The target is tubulin polymerization-promoting protein family member 2 from Lygus hesperus, and the sequence used may represent a single domain. The binding site is mainly helical, combining a hydrophobic patch with charged and polar side chains and adjoining loops.

Target sequence: MPENAVISSDLKALYEELYKVYTRYCQLGNHHTTTHLDSRSWKKLVMESGLLGGTYTRNDIDLTFVRVRTRQSNTINFEQFLQALDEVAHRSHNDINQVIYKVCSFYSSYTCDIPLPYSLCIHRSPL

Starting binder, a nanobody (VHH): QVQLVESGGGLVQPGRSLRLSCAASGYYTDYLRKAWYRQAPGKQRELVASISFDGSTDYADSVKGRFTISRDNGKNTVYLQMNSLKPEDTAVYYCNVGSNGYWGQGTQVTVSS

The two are predicted to dock like this:
């Protein structure tokens, strides 16, 4: 089981890191939730992860949220968040895996003591 | 890991139909956009059709009205119904899951007298 096991393990780890990012941004909007991401926190995530550029612009941020949310809901769950990242990748003509990696790398590459409103981490190597 | 199992390709006469299927498996792939691309010898790979989780579709101009993309979210499967096939549709057809993300091995479609 050499290459398939390695690929499966790497993908699961990537999505687990993405889930951690999602839950932290959920808590920015409502400290009592890890399952409901509001539109302001979605926008903050997009801006801080550096996803704007080229064909994905500031105007697209709110439109993406509305496209994936359940009708009449003000928040999105993790599965809808993933659909939103996929729409970012689609709109920007990019690879969904590179979009996910960018979100995870920016947030989860290093341990950070700084509260989320300031910045995502640029810490030195963790240990 | 992501596994994509394509089926339904083959050799057919012009004017006939084929249905391609792609069963996907892997972490969260059932929530991603799915698409069919094709590549003829000596040509760049081109989008044929895509379908988002909510069912919104896009088609290449050359296949509009003849091809229909659909998905079964309960089975994590995407289909391409190809009607009125022309020799110009001859290509390897690739399943794609996630925007430019995961790719199948390809299935040959040959339309020939």
């Amino acid at each position: 089981m050499p290459e398939n096991a390695v690929i499966s393990s790497d993908l699961k780890a990537l999505y687990e890191e993405l889930y951690k990012v999602y839950t932290r941004y959920c808590q920015l909007g409502n400290h009592h939730t890890t399952t409901h991401l509001d539109s302001r926190s979605w926008k903050k995530l997009v801006m801080e992860s550096g996803l704007l550029g080229g064909t994905y612009t500031r105007n697209d941020i709110d439109l993406t949220f509305v496209r994936v949310r359940t009708r009449q809901s003000n928040t999105i769950n993790f599965e809808q968040f993933l659909q939103a990242l996929d729409e970012v990748a689609h709109r920007s003509h990019n690879d969904i895996n590179q979009v996910i990696y960018k979100v995870c790398s920016f947030y989860s590459s290093y341990t950070c003591d700084i509260p989320l409103p300031y910045s995502l981490c640029i810490h030195r190597s963790p240990l | 890991q992501v596994q994509l199992v394509e089926s339904g390709g083959g050799l057919v006469q012009p004017g006939r139909s084929l249905r391609l299927s792609c069963a996907a498996s892997g972490y969260y792939t059932d929530y991603l956009r799915k698409a069919w691309y094709r590549q003829a010898p000596g040509k760049q790979r081109e989008l044929v059709a895509s379908i988002s989780f909510d069912g919104s579709t896009d088609y290449a101009d050359s296949v509009k009205g003849r091809f229909t993309i659909s998905r079964d979210n309960g089975k994590n499967t995407v289909y391409l119904q190809m009607n009125s096939l022309k020799p110009e549709d001859t290509a390897v057809y690739y399943c794609n899951v996630g925007s430019n993300g995961y790719w199948g091995q390809g299935t040959q479609v040959t339309v020939s007298s």

Residues are numbered sequentially along each chain, not by an antibody scheme. All structures and all rises or falls in binding are computed predictions, untested by experiment. Each round modifies the best design so far, called the working design, and is compared with it.

## Round 1

Y27V, L32M and S99K are introduced together. In the binder's CDR1, Tyr27 rests against target Lys12 and Tyr15, and Leu32 against Leu82 and Asp86. In CDR3, Ser99 hydrogen-bonds to target Asp86 and Ile96 and contacts Ala89 and His90. Computed binding goes down sharply, and no reliable pose emerges. Lysine may be too long for the serine's niche, although the replacements cannot be separated.

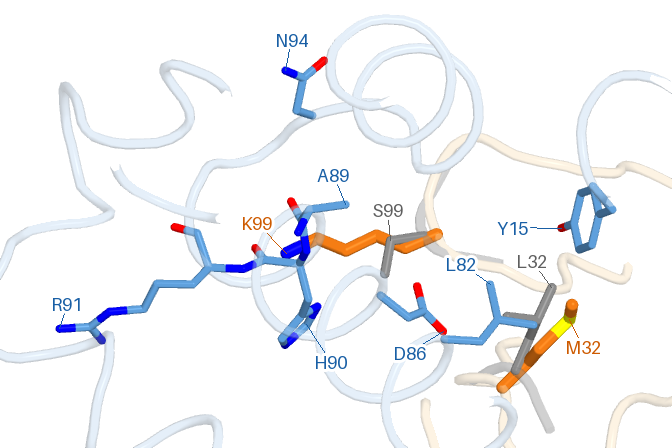
S99K and L32M overlaid on the earlier pose near target Leu82, Asp86 and His90, with old side chains gray, new ones orange and target residues blue. These views use one predicted model apiece and draw its polar contacts as dashes; the description keeps to bonds found in a majority of the models.

## Round 2

S56N alters a binder CDR2 serine that only grazes target Arg67. Computed binding goes down. Asparagine makes the same marginal contact, so the local chemistry offers no explanation. Elsewhere, binder Ser99 loses backbone-mediated hydrogen bonds to target Asp86 and Ile96, while binder Leu32 and Gly98 engage Ile96.

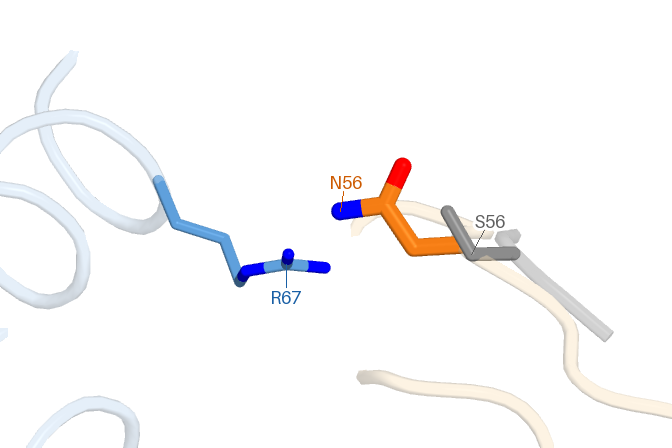
S56N beside target Arg67.

## Round 3

Y28I replaces a CDR1 ring that lies against target Tyr15, Phe78 and Leu82. Computed binding goes down steeply, and the binder cannot be placed with confidence. Hydrophobicity alone seems insufficient here: a branched isoleucine probably lacks the reach and flat face of a ring.

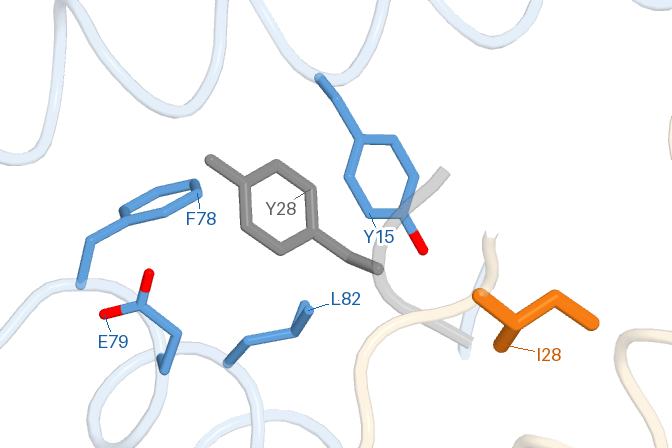
Y28I overlaid on the earlier pose, with target Tyr15, Phe78, Glu79 and Leu82.

## Round 4

This round combines Y31H, L32V and G101F. In CDR1, Tyr31 contacts target Glu79, and Leu32 contacts Leu82 and Asp86; CDR3 Gly101 skims target Asp95, Ile96 and Asn97. Computed binding goes far down, leaving no dependable pose. Reduced CDR1 packing or crowding by phenylalanine could be responsible.

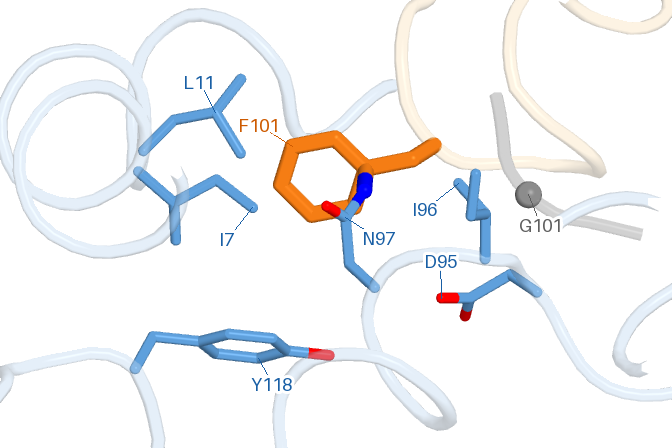
G101F with target Ile7, Leu11, Asp95, Ile96 and Asn97.

## Round 5

Y27W, Y28E and Y102L replace three binder tyrosines. Tyr27 meets target Lys12 and Tyr15, Tyr28 covers Tyr15, Phe78 and Leu82, and CDR3 Tyr102 touches target Leu11 and hydrogen-bonds to Asn97. Computed binding goes down markedly, with no convincing complex. A carboxylate facing the hydrophobic patch is a plausible cause, but no replacement is tested alone.

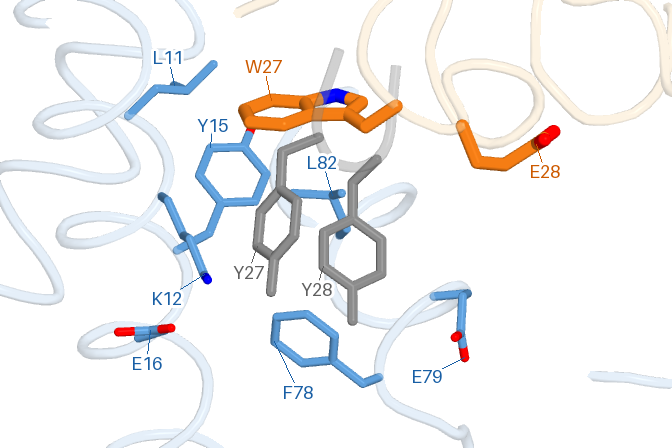
Y27W and Y28E overlaid on the earlier pose, with target Lys12, Tyr15, Phe78 and Leu82.

## Round 6

G98K, S99L and N100L change consecutive CDR3 residues. Binder Ser99 hydrogen-bonds to target Asp86 and Ile96, which binder Gly98 brushes, while Asn100 lightly contacts target His93, Asn94 and Asp95. Computed binding goes down by a wide margin, and the pose becomes uncertain. The loop may need small residues at 98 and 99 to approach the target.

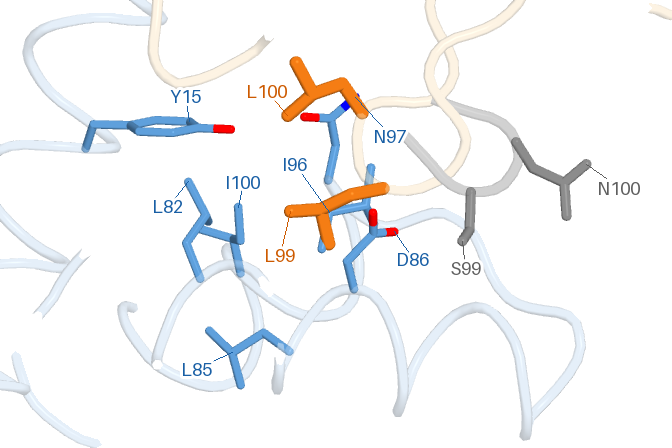
S99L and N100L overlaid on the earlier pose, with target Leu82, Asp86, Ile96 and Asn97.

## Round 7

The replacements are Y31L, F53W and Y102G. Binder Tyr31 contacts target Glu79, CDR2 Phe53 contacts target Gln83, and Tyr102 engages target Leu11 and Asn97. Computed binding is essentially unchanged, so the starting sequence remains the working design.

Leu31 retains the Glu79 contact, Trp53 reaches target Val68 as well as Gln83, and Gly102 has no stable partner. Binder Ser52 and Asp54 gain a hydrogen bond and a salt bridge, respectively, to target Arg67, while Ser99 loses its bonds to target Asp86. Gains and losses may cancel.

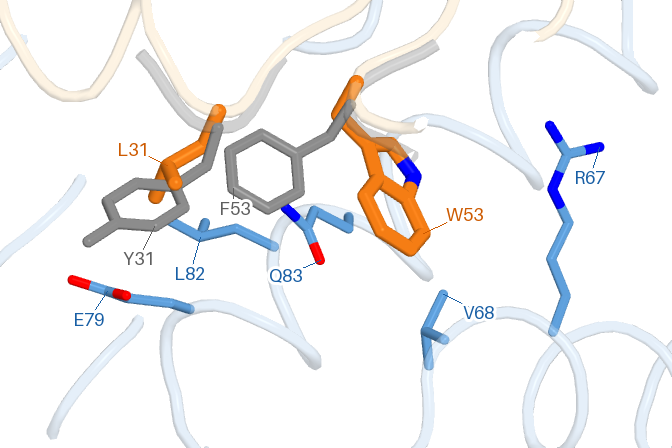
F53W and Y31L with target Arg67, Val68, Glu79 and Gln83.

## Round 8

Y28F removes the hydroxyl from the binder ring facing target Tyr15, Phe78 and Leu82. Computed binding goes up, and Y28F enters the working design. Phenylalanine keeps those contacts and adds target Glu79. Binder Tyr31 gains packing and a backbone hydrogen bond with target Gln83, and Leu32 reaches target Ile96. A ring without a polar tip probably settles better into this largely nonpolar patch.

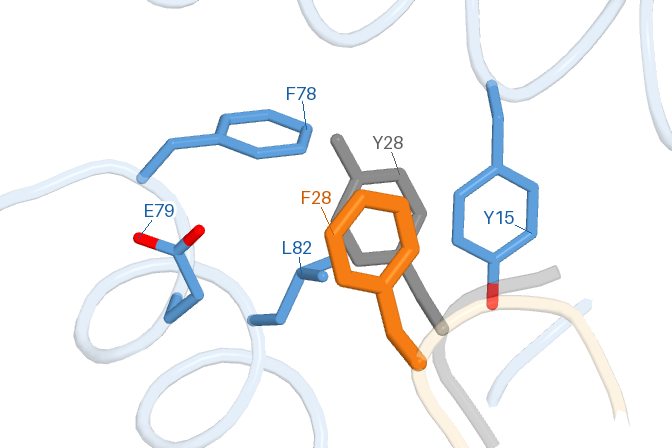
Y28F with target Tyr15, Phe78, Glu79 and Leu82.

## Round 9

F53Y adds a hydroxyl to a CDR2 ring that now lies against target Arg67, Val68 and Gln83. With this replacement, computed binding goes down. Tyrosine retains only Gln83, and packing is also lost between binder Phe28 and target Glu79 and between binder Tyr31 and target Gln83. Accommodating the hydroxyl may displace the ring and loosen CDR1.

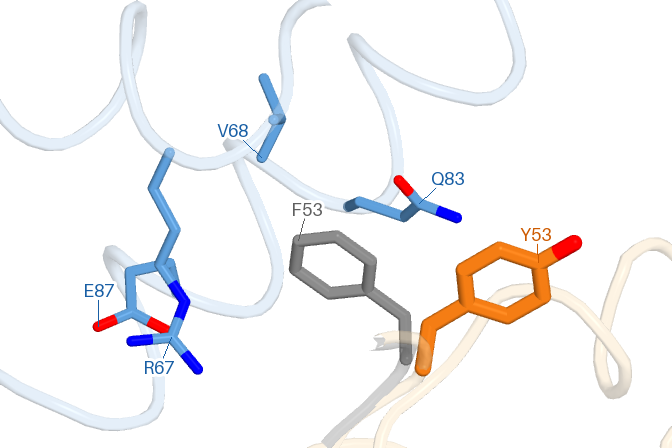
F53Y with target Arg67, Val68, Gln83 and Glu87.

## Round 10

R33M accompanies G98N and G101K. CDR1 Arg33, although close to the like-charged target Arg67, forms a salt bridge with target Glu87, a backbone hydrogen bond to Asp86 and a contact with His90. Both binder glycines graze the surface around target Ile96. Computed binding goes down sharply, and no pose is trustworthy. Loss of the salt bridge and added CDR3 bulk may both contribute.

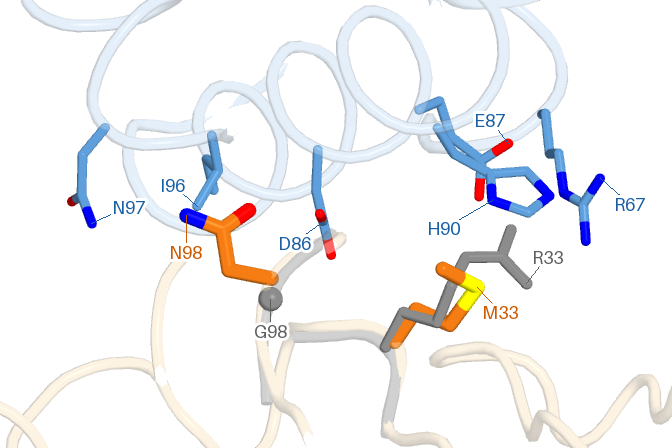
R33M and G98N overlaid on the earlier pose, with target Asp86, Glu87, His90 and Ile96.

## Round 11

S52T, F53Y and N100R are made together. Binder Ser52 hydrogen-bonds to target Arg67, Phe53 contacts target Arg67, Val68 and Gln83, and Asn100 bonds to the backbone of target Asn94 and touches Asp95. Computed binding goes far down. The binder adopts a different pose, with Thr52 and Tyr53 just reaching target Glu79, and Arg100 brushing target Glu87 and His90. The combination apparently fails to support the earlier orientation.

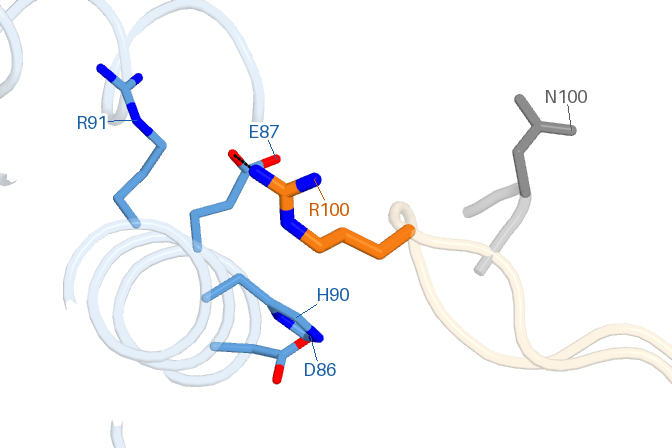
N100R with target Asp86, Glu87, His90 and Arg91, the previous binder overlaid on the new pose.

## Round 12

R33H, S52W and S99L affect all three binder CDRs. Arg33 pairs with target Glu87, Ser52 hydrogen-bonds to target Arg67, and Ser99 to target Asp86 and Ile96. Computed binding goes down heavily, without a credible pose. Losing a salt bridge while enlarging two serines probably disrupts both polar pairing and fit.

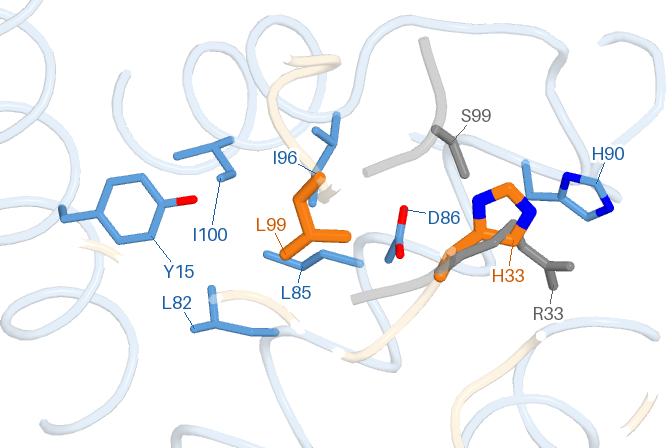
S99L and R33H overlaid on the earlier pose, with target Leu82, Asp86, His90 and Ile96.

## Round 13

G101S gives a side chain to the binder glycine that skims target Asp95, Ile96 and Asn97. Computed binding goes down steeply. Serine hydrogen-bonds to the Ile96 backbone, but binder Tyr31 and Ser99 lose backbone hydrogen bonds to target Gln83 and Asp86, respectively, and Ser99 leaves target His90. Satisfying the new hydroxyl may come at the expense of the wider fit.

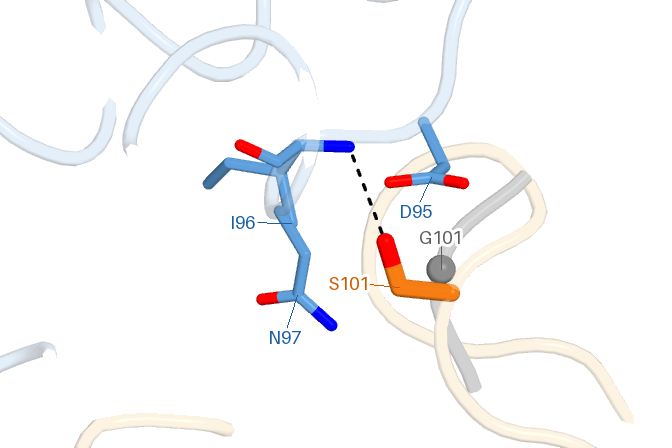
G101S with target Asp95, Ile96 and Asn97.

## Round 14

This round combines Y27W, F53A and G101A. Binder Tyr27 currently contacts target Leu11 and Lys12, Phe53 contacts target Arg67, Val68 and Gln83, and Gly101 grazes target Asp95 through Asn97. Computed binding goes up, and all three replacements join Y28F in the working design.

The pose shifts. Trp27 takes over target Phe78 and Leu82 from binder Phe28, which now lies on target Leu11 and Tyr15. Ala53 keeps only Gln83, Ala101 rests on Asp95, and binder Gly98 gains a backbone hydrogen bond with target Ile96. The broad indole may cover the hydrophobic patch better, but the gain cannot be assigned to one replacement.

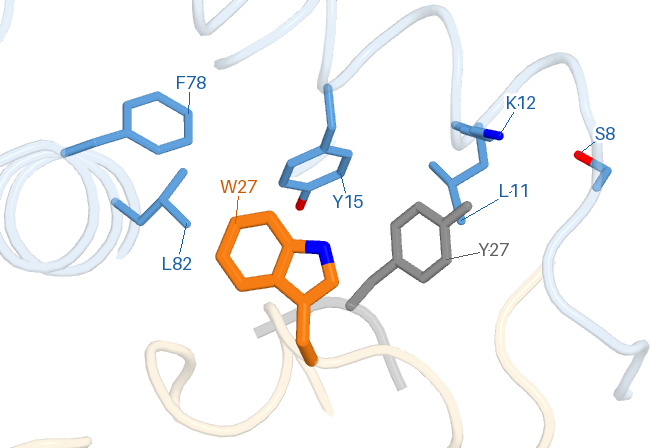
Y27W with target Leu11, Lys12, Tyr15, Phe78 and Leu82.

## Round 15

W27Y, F28Y and A101G restore the starting sequence except for Ala53. Beforehand, binder Trp27 covers target Phe78 and Leu82, Phe28 meets target Leu11 and Tyr15, and Ala101 meets target Asp95. Computed binding goes down greatly. The pose shifts, the tyrosines return to roughly their original places, and binder Ser99 regains hydrogen bonds to target Asp86, while binder Tyr31 and Leu32 lose some packing. The lost packing appears to matter more than the recovered bonds.

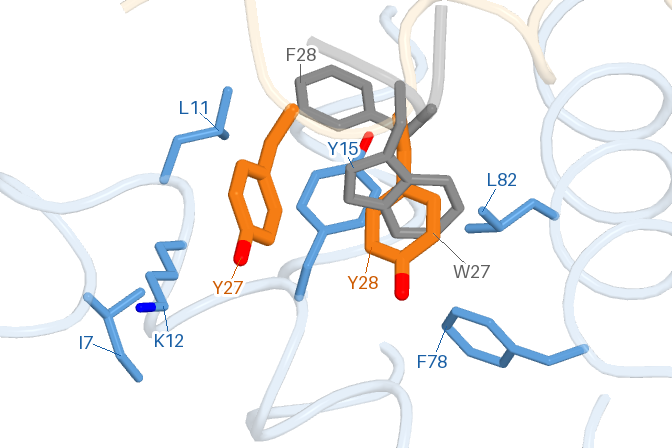
F28Y and W27Y with target Leu11, Lys12, Tyr15, Phe78 and Leu82.

## Round 16

L32Y, A53I and A101S enlarge three binder residues: Leu32 against target Asp86 and Ile96, Ala53 against Gln83, and Ala101 against Asp95. Computed binding goes far down. In a shifted pose, Tyr32 hydrogen-bonds to target Tyr15, Ile53 stays on Gln83, and Ser101 bonds to Asp95 and the Ile96 backbone. Binder Gly98 loses its own bond to Ile96, suggesting that the added bulk or hydroxyls unseat CDR3.

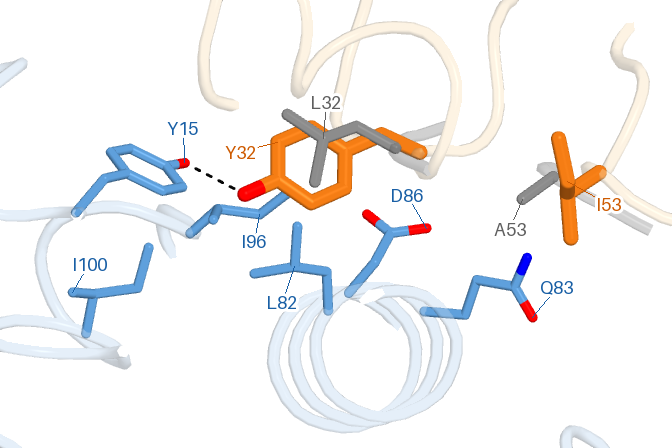
L32Y and A53I with target Tyr15, Leu82, Gln83, Asp86 and Ile96.

## Round 17

R33L replaces the binder arginine that pairs with target Glu87, hydrogen-bonds to His90 and, through its backbone, bonds to Asp86. Computed binding goes down sharply, and no reliable complex is predicted. Leucine offers neither charge nor side-chain hydrogen bonds, so these interactions probably outweigh any repulsion from target Arg67.

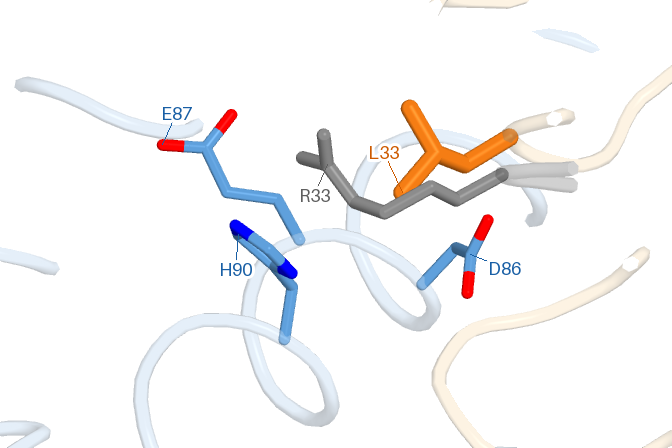
R33L with target Asp86, Glu87 and His90.

## Round 18

G98L alters the binder glycine whose backbone hydrogen-bonds to that of target Ile96. Computed binding goes down by a large margin, leaving the pose unresolved. A bulky side chain likely obstructs this close approach or disfavors a loop conformation open to glycine.

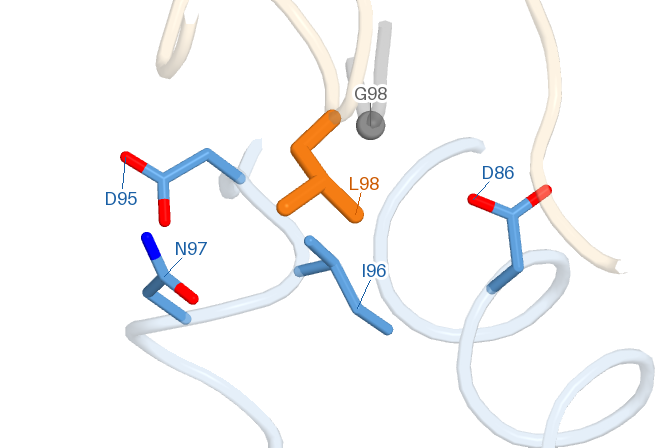
G98L overlaid on the earlier pose, with target Asp86, Asp95, Ile96 and Asn97.

## Final design and target preferences

The best design comes from round 14 and carries Y27W, Y28F, F53A and G101A. Its computed binding is far above that of the starting nanobody, and its interface is predicted with confidence.

Final sequence: QVQLVESGGGLVQPGRSLRLSCAASGWFTDYLRKAWYRQAPGKQRELVASISADGSTDYADSVKGRFTISRDNGKNTVYLQMNSLKPEDTAVYYCNVGSNAYWGQGTQVTVSS

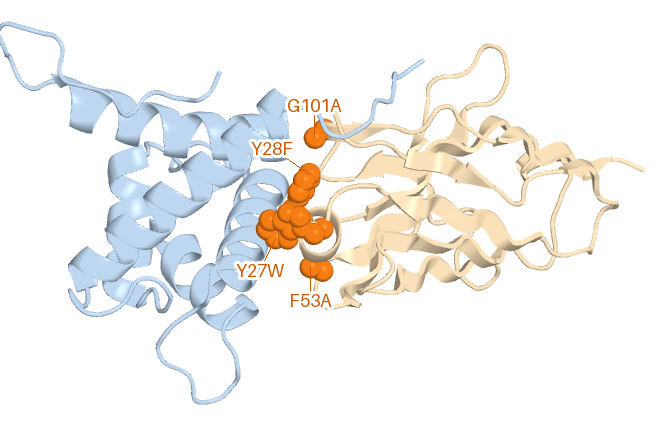
The final complex, with the target pale blue, the binder pale orange and side chains that differ from the start as orange spheres.

The predictions favor a pair of aromatic residues in CDR1: Trp27 over target Phe78 and Leu82, and Phe28 over target Leu11 and Tyr15. At binder position 28, single replacements place phenylalanine above tyrosine and isoleucine far below, whereas Trp27, Ala53 and Ala101 are supported only as a set. Binder Tyr31 and Leu32 extend the packing along the target helix from Glu79 to Asp86. Beside them, the predictions favor keeping Arg33 opposite target Glu87 and His90. Binder Asp54 adds a salt bridge to target Arg67, although its contribution is untested.

In CDR3, the predictions favor small residues near target Asp95 and Ile96: glycine at 98, alanine at 101 and probably serine at 99, which is replaced only in combinations. Binder positions 31, 53 and 102 appear more tolerant, though tyrosine at 53 lowers computed binding. The changes to avoid are removing the ring at 28, removing the charge at 33, adding bulk at 98 and placing serine at 101, where a new hydrogen bond comes with much weaker predicted binding.